# Tracing mutations in a minibinder against a bacterial four-helix bundle protein

The starting design was a helical minibinder of 71 residues, modelled with its first helix lying along the helices of a bacterial four-helix bundle protein.

Target sequence: MGKVFDIKDRTFQYALKAIEVYNKLQSQKNSAGWIIGKQYLRSATSIGANIQEAQSGESKADFIHKYSIAQKEARESLYWLNLLKASKILHNEDLEYLIKETNEIISVITKIIVNTKNGLKNGKKQ

Starting binder: DAEKSRENARFLRSLIRILLGDDDDSPGDAEKDIEVIRKMRSEGHLKNAEIALKLLKKSKPEAYERFMREQ

The binding effects described here, like the structures behind them, were all computed, and none was measured.

On the binder's helix 1, Leu12 sat among the target's Phe12, Thr45, Gly48 and Ala49. Beside it, Arg13 formed a salt bridge with target Glu53. Toward the start of the helix, Lys4 paired with target Asp9, while Ser5 and Asn8 met target Gln52. At the other end, the binder's Leu15, Ile16, Leu19 and Leu20 covered target Ile19 and the stretch from Lys38 to Ser46. Helix 3 added Ile51, Leu55 and Lys58, against target Ile19, Tyr22 and Asn23 respectively.

Each trial mutated the binder and was compared with the baseline, the best design up to that point.

## Trial 1: I34L/M40L/A52L

I34L/M40L/A52L was strongly disfavored by the calculation. None of these positions, in helices 2 and 3, touched the target consistently before or after. Elsewhere, binder Leu19 gained packing on target Tyr22, and binder Lys58 lost its hydrogen bond to target Asn23. These small shifts did not explain so large a drop.

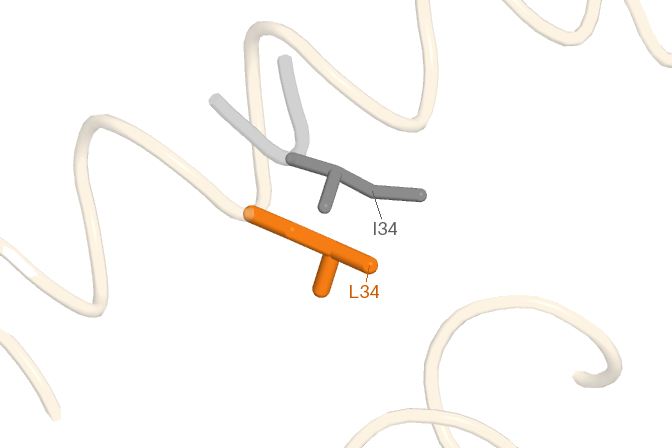
I34L, with no target residue near enough to draw; close-ups show the old side chain in gray, the new in orange and target residues in blue. Only one of the repeated predictions is pictured each time, with dashes for its possible hydrogen bonds; a bond that most other predictions lack is treated as absent in the text.

## Trial 2: K4L/S5K/I51M

K4L/S5K/I51M was predicted to weaken binding greatly. Binder Lys4 had paired with target Asp9, Ser5 had hydrogen-bonded to target Gln52, and Ile51 had rested on target Ile19. The variant could not be placed reliably, so its contacts were unknown. Leucine cannot form a salt bridge, and a long lysine may have fitted poorly in place of serine.

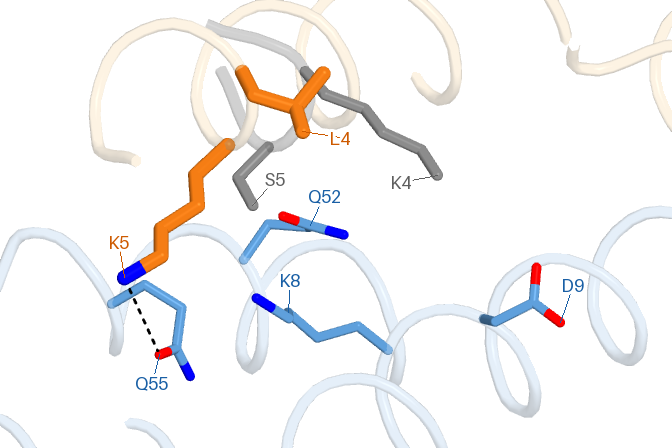
S5K and K4L beside target Lys8, Asp9, Gln52 and Gln55.

## Trial 3: L19A/N48Q/R66K

With L19A/N48Q/R66K, predicted affinity was lower. Binder Leu19 had packed against target Leu41 and Arg42, with a backbone hydrogen bond to Lys38. Alanine kept only the Leu41 contact, and binder Leu12 lost touch with target Thr45. Neither Gln48 nor Lys66 of the binder engaged the target. Helix 3 gained hydrogen bonds to target Tyr22 and Ser27 while losing the one to Asn23, apparently too little compensation.

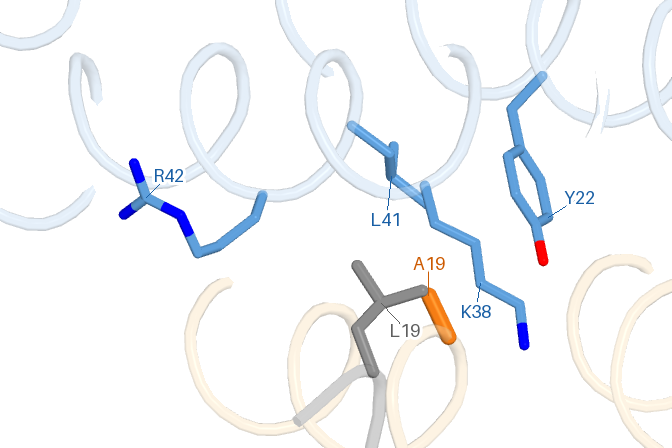
L19A near target Tyr22, Lys38, Leu41 and Arg42.

## Trial 4: L19A/E50K

The L19A/E50K variant was expected to be a much weaker binder. Again binder Ala19 reached only target Leu41, and the contacts of binder Leu12 with target Thr45 and binder Lys58 with target Asn23 disappeared. Position 50 stayed clear of the target, though reversing its charge might have unsettled helix 3. The two effects could not be separated.

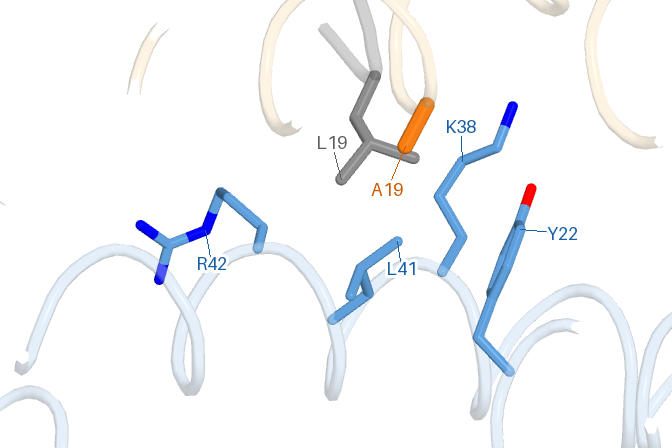
L19A with target Tyr22, Lys38, Leu41 and Arg42 around it.

## Trial 5: L19F/L20F

L19F/L20F was predicted to be very harmful. Both binder leucines had leaned on target Arg42, and with phenylalanines no dependable binding geometry emerged. Long arginine and lysine side chains offer some nonpolar surface, but two rigid rings may have been too bulky here.

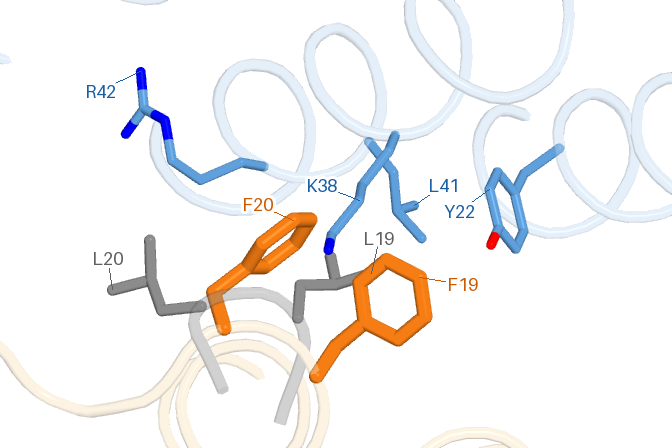
L19F and L20F facing target Tyr22, Lys38, Leu41 and Arg42.

## Trial 6: N8D/I16L/E35K

The calculation heavily disfavored N8D/I16L/E35K. Binder Asn8 had lain against target Phe12 and Gln52, and Ile16 against target Thr45 and Ser46, while Glu35 had no lasting contact. The variant's placement was uncertain. Aspartate may have paid a price for shedding water beside an aromatic ring, or leucine's different branching may have fitted badly.

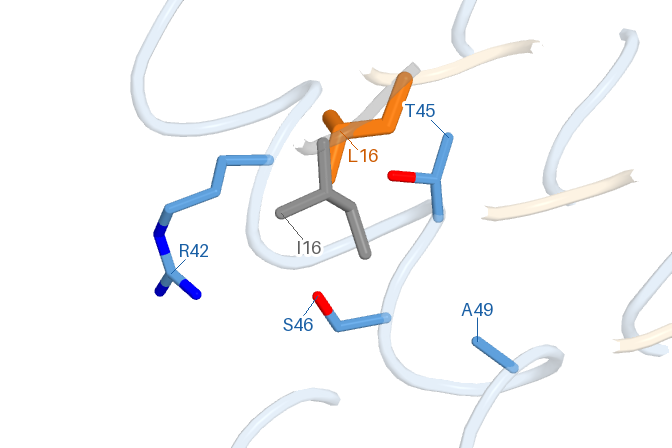
I16L next to target Arg42, Thr45, Ser46 and Ala49.

## Trial 7: N48Q/A52L

N48Q/A52L was predicted to strengthen binding, and it became the baseline. Binder Gln48 only grazed target Phe12, as asparagine had, and Leu52 stayed off the target. The gains came elsewhere: binder Leu15 now packed on target Leu41 and Thr45, and binder Leu19 on target Tyr22, although the hydrogen bond to target Asn23 was lost.

The pair may have adjusted how helix 3 supported helix 1. Each mutation had already appeared in a disfavored combination, so neither could be credited alone.

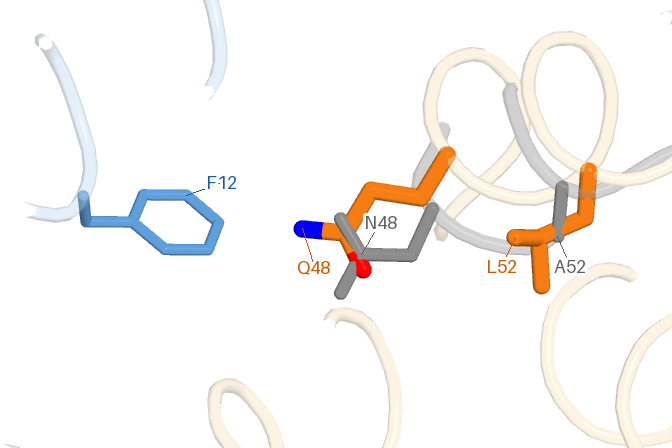
N48Q and A52L, with target Phe12.

## Trial 8: L12W/R13M

Predicted affinity was far lower for L12W/R13M, which had no trustworthy placement. Binder Leu12 had occupied the shallow hollow that the target's small Gly48 and Ala49 left beside Phe12, and tryptophan was probably too large for it. Methionine at binder position 13 also lacked the charge to pair with target Glu53.

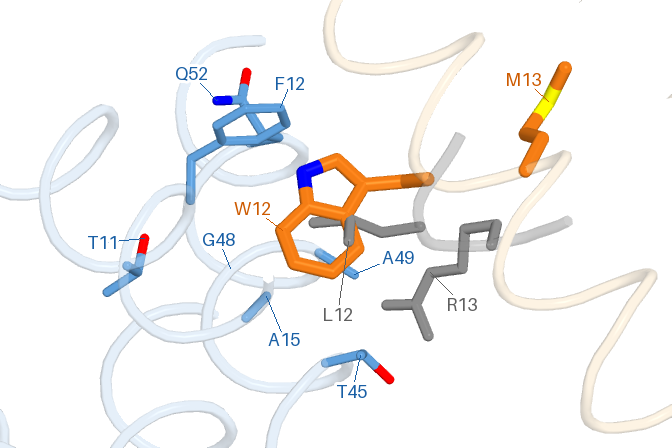
L12W and R13M near target Phe12, Thr45, Gly48, Ala49 and Gln52.

## Trial 9: N8Q/L12R/L15F

N8Q/L12R/L15F was expected to bind much more weakly, and its position on the target was unresolved. Arginine brought a charge to the largely nonpolar site of binder Leu12, a plausible cost. Phenylalanine also added bulk where binder Leu15 had met target Ile19, Leu41 and Thr45, and glutamine lengthened the side chain facing target Phe12 and Gln52.

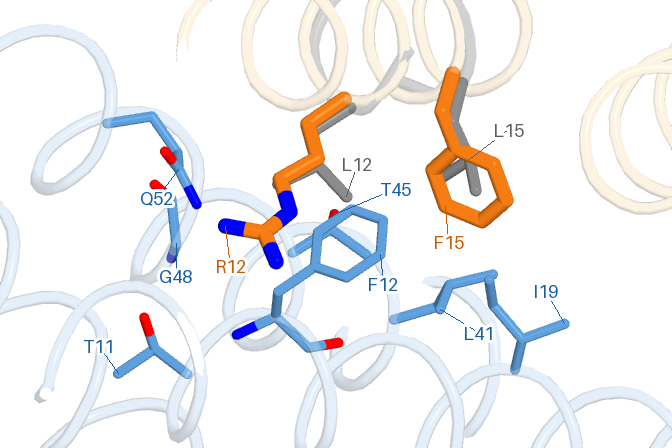
L12R and L15F, laid onto the baseline's pose, with target Phe12, Ile19, Leu41, Thr45 and Gly48.

## Trial 10: R13L/I16N

R13L/I16N was predicted to weaken binding sharply. Binder Leu13 still packed on target Ala49, but the salt bridge to Glu53 was gone. Binder Asn16 traded isoleucine's packing on target Thr45 and Ser46 for contact with Arg42 and a hydrogen bond to Thr45. Neither that bond nor removing arginine's charge from near target Lys66 seemed to offset the losses.

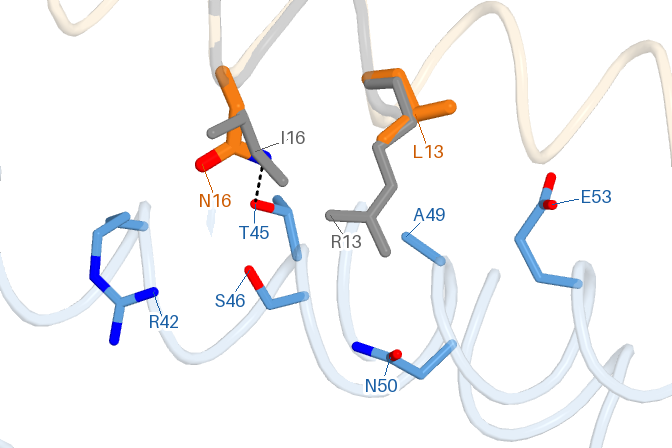
R13L and I16N along target Arg42, Thr45, Ser46, Ala49 and Glu53.

## Trial 11: L19A/G28E

L19A/G28E was strongly disfavored by the calculation. Binder Leu19 had packed on target Tyr22, Lys38, Leu41 and Arg42, whereas alanine only brushed the first three. Binder Leu20 picked up target Lys38, but Leu12 lost target Thr45. Binder position 28 stayed off the target, though glycine can adopt backbone shapes that glutamate cannot, so either mutation could have mattered.

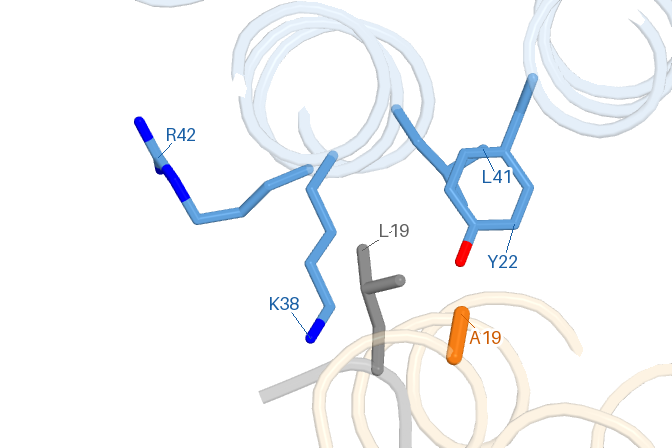
L19A among target Tyr22, Lys38, Leu41 and Arg42.

## Trial 12: L12R/L19E

For L12R/L19E, predicted affinity fell steeply, and no convincing complex was found. Both packed leucines of the binder became charged. Glutamate might have paired with target Lys38 or Arg42, but it would also have bordered Leu41, and arginine again seemed ill suited to the hollow at target Gly48.

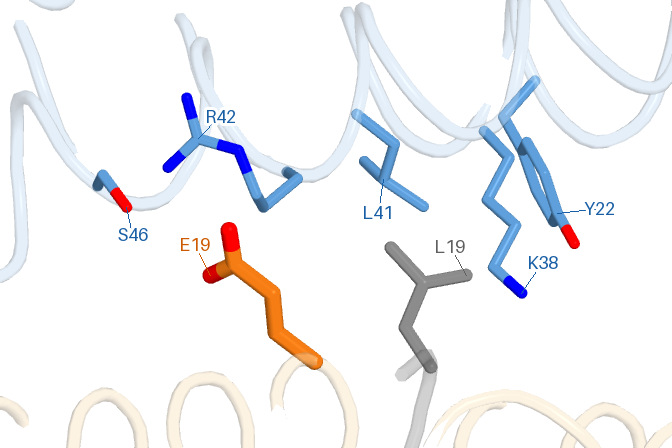
L19E, overlaid on the baseline's pose, with target Tyr22, Lys38, Leu41, Arg42 and Ser46.

## Trial 13: L12D/R13K/L20Q

L12D/R13K/L20Q was predicted to be highly harmful, with no reliable bound arrangement. Aspartate at binder position 12 offered a charge where leucine had offered nonpolar surface. Lysine kept Arg13's charge but not its reach toward target Glu53, and glutamine replaced the leucine resting on target Arg42. Any of these could have contributed.

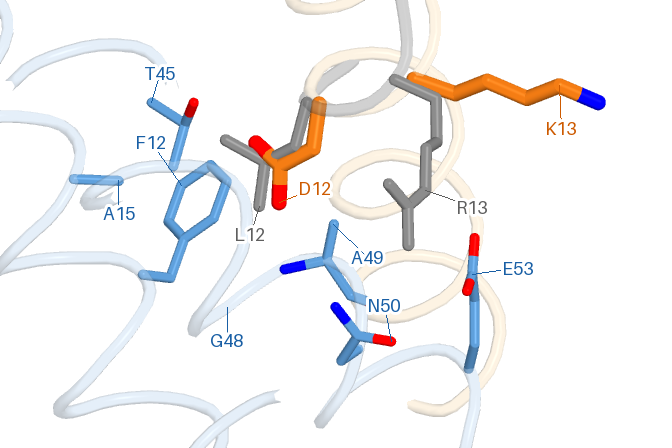
L12D and R13K, superimposed on the baseline's pose, near target Phe12, Thr45, Gly48, Ala49 and Glu53.

## Trial 14: L15A/I16A/L19A

L15A/I16A/L19A was favored by the calculation and became the new baseline. Binder Ala15 and Ala16 barely reached the surface around target Leu41 and Thr45 that the larger residues had covered. Ala19 packed on target Tyr22, and its backbone hydrogen bond moved there from Lys38. Binder Leu12 lost target Thr45, but Ser5, Ala9 and Phe11 gained packing on target Gln52, Glu53 and Leu16 respectively.

Shrinking three neighbors together may have let helix 1 settle differently, and alanine also favors helices. L19A had been part of three disfavored variants, so any benefit from it seemed to depend on context.

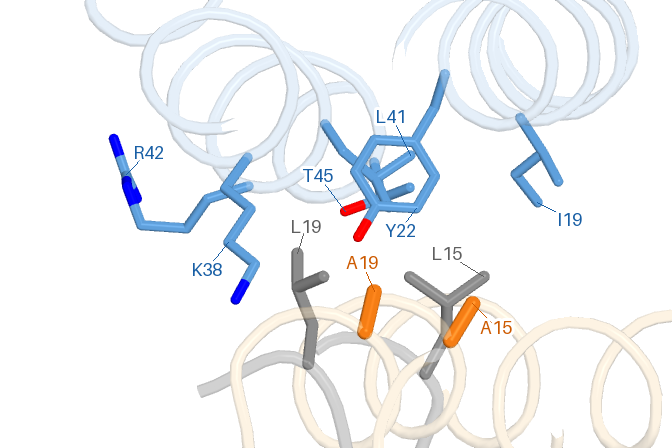
L19A and L15A opposite target Ile19, Tyr22, Lys38, Leu41, Arg42 and Thr45.

## Trial 15: E7Q/S26N

E7Q/S26N left predicted affinity about the same, so the baseline stood. Neither binder position, in helix 1 and a loop, held a contact with the target. Binder Leu12 regained target Thr45, while binder Lys54 lost its packing on target Asn23.

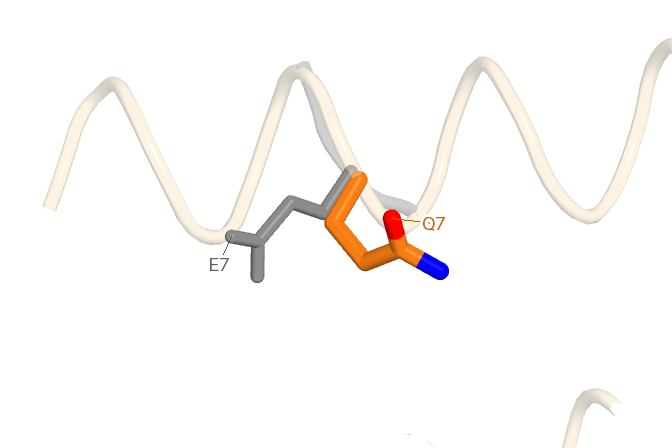
E7Q, with no target residue close enough to show.

## Trial 16: S26N/R66K

S26N/R66K was predicted to be harmless but no improvement, and it was not kept. Both were conservative swaps at binder positions without target contacts, and the interface was unchanged.

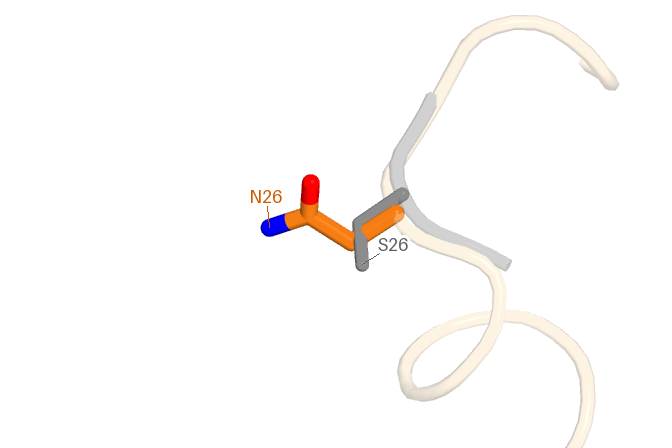
S26N, with no target residue within drawing range.

## The best design

The best design came from trial 14 and carried L15A/I16A/L19A/N48Q/A52L. It was expected to be a much stronger binder than the start, and its interface was modelled with confidence.

Final binder: DAEKSRENARFLRSAARIALGDDDDSPGDAEKDIEVIRKMRSEGHLKQAEILLKLLKKSKPEAYERFMREQ

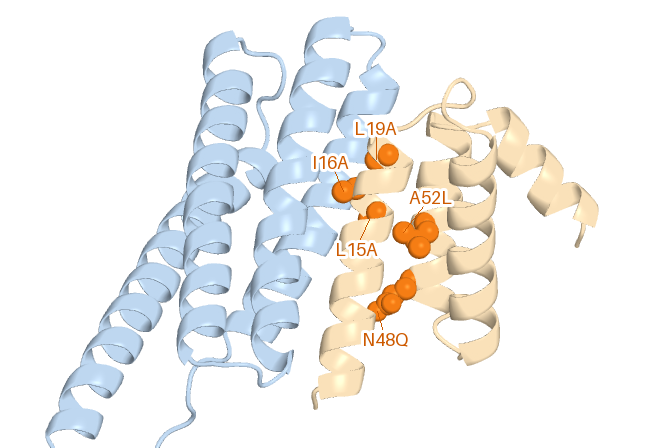
The final complex, with the target in pale blue, the binder in pale orange and side chains that differ from the start as orange spheres.

## What this target wants

The predictions favor a medium-sized nonpolar side chain, leucine, at binder position 12, against target Phe12, Ala15, Gly48 and Ala49. They also favor Arg13, which paired with target Glu53 and finally hydrogen-bonded to Ser46. Every variant replacing either was strongly disfavored, though neither was changed alone.

Around this center, the best model used small polar residues at binder positions 5 and 8 against target Gln52, and Phe11 on target Phe12, Leu16 and Ile19. The binder's Leu20 rested on target Lys38 and Arg42, while its Ile51 and Leu55 covered target Ile19 and Tyr22.

The calculations favor alanines at binder positions 15, 16 and 19 as a set, and Gln48 with Leu52 as a pair. They argue against charge or a large ring at 12, against paired phenylalanines at 19 and 20, and against trimming 19 while 15 and 16 stay large.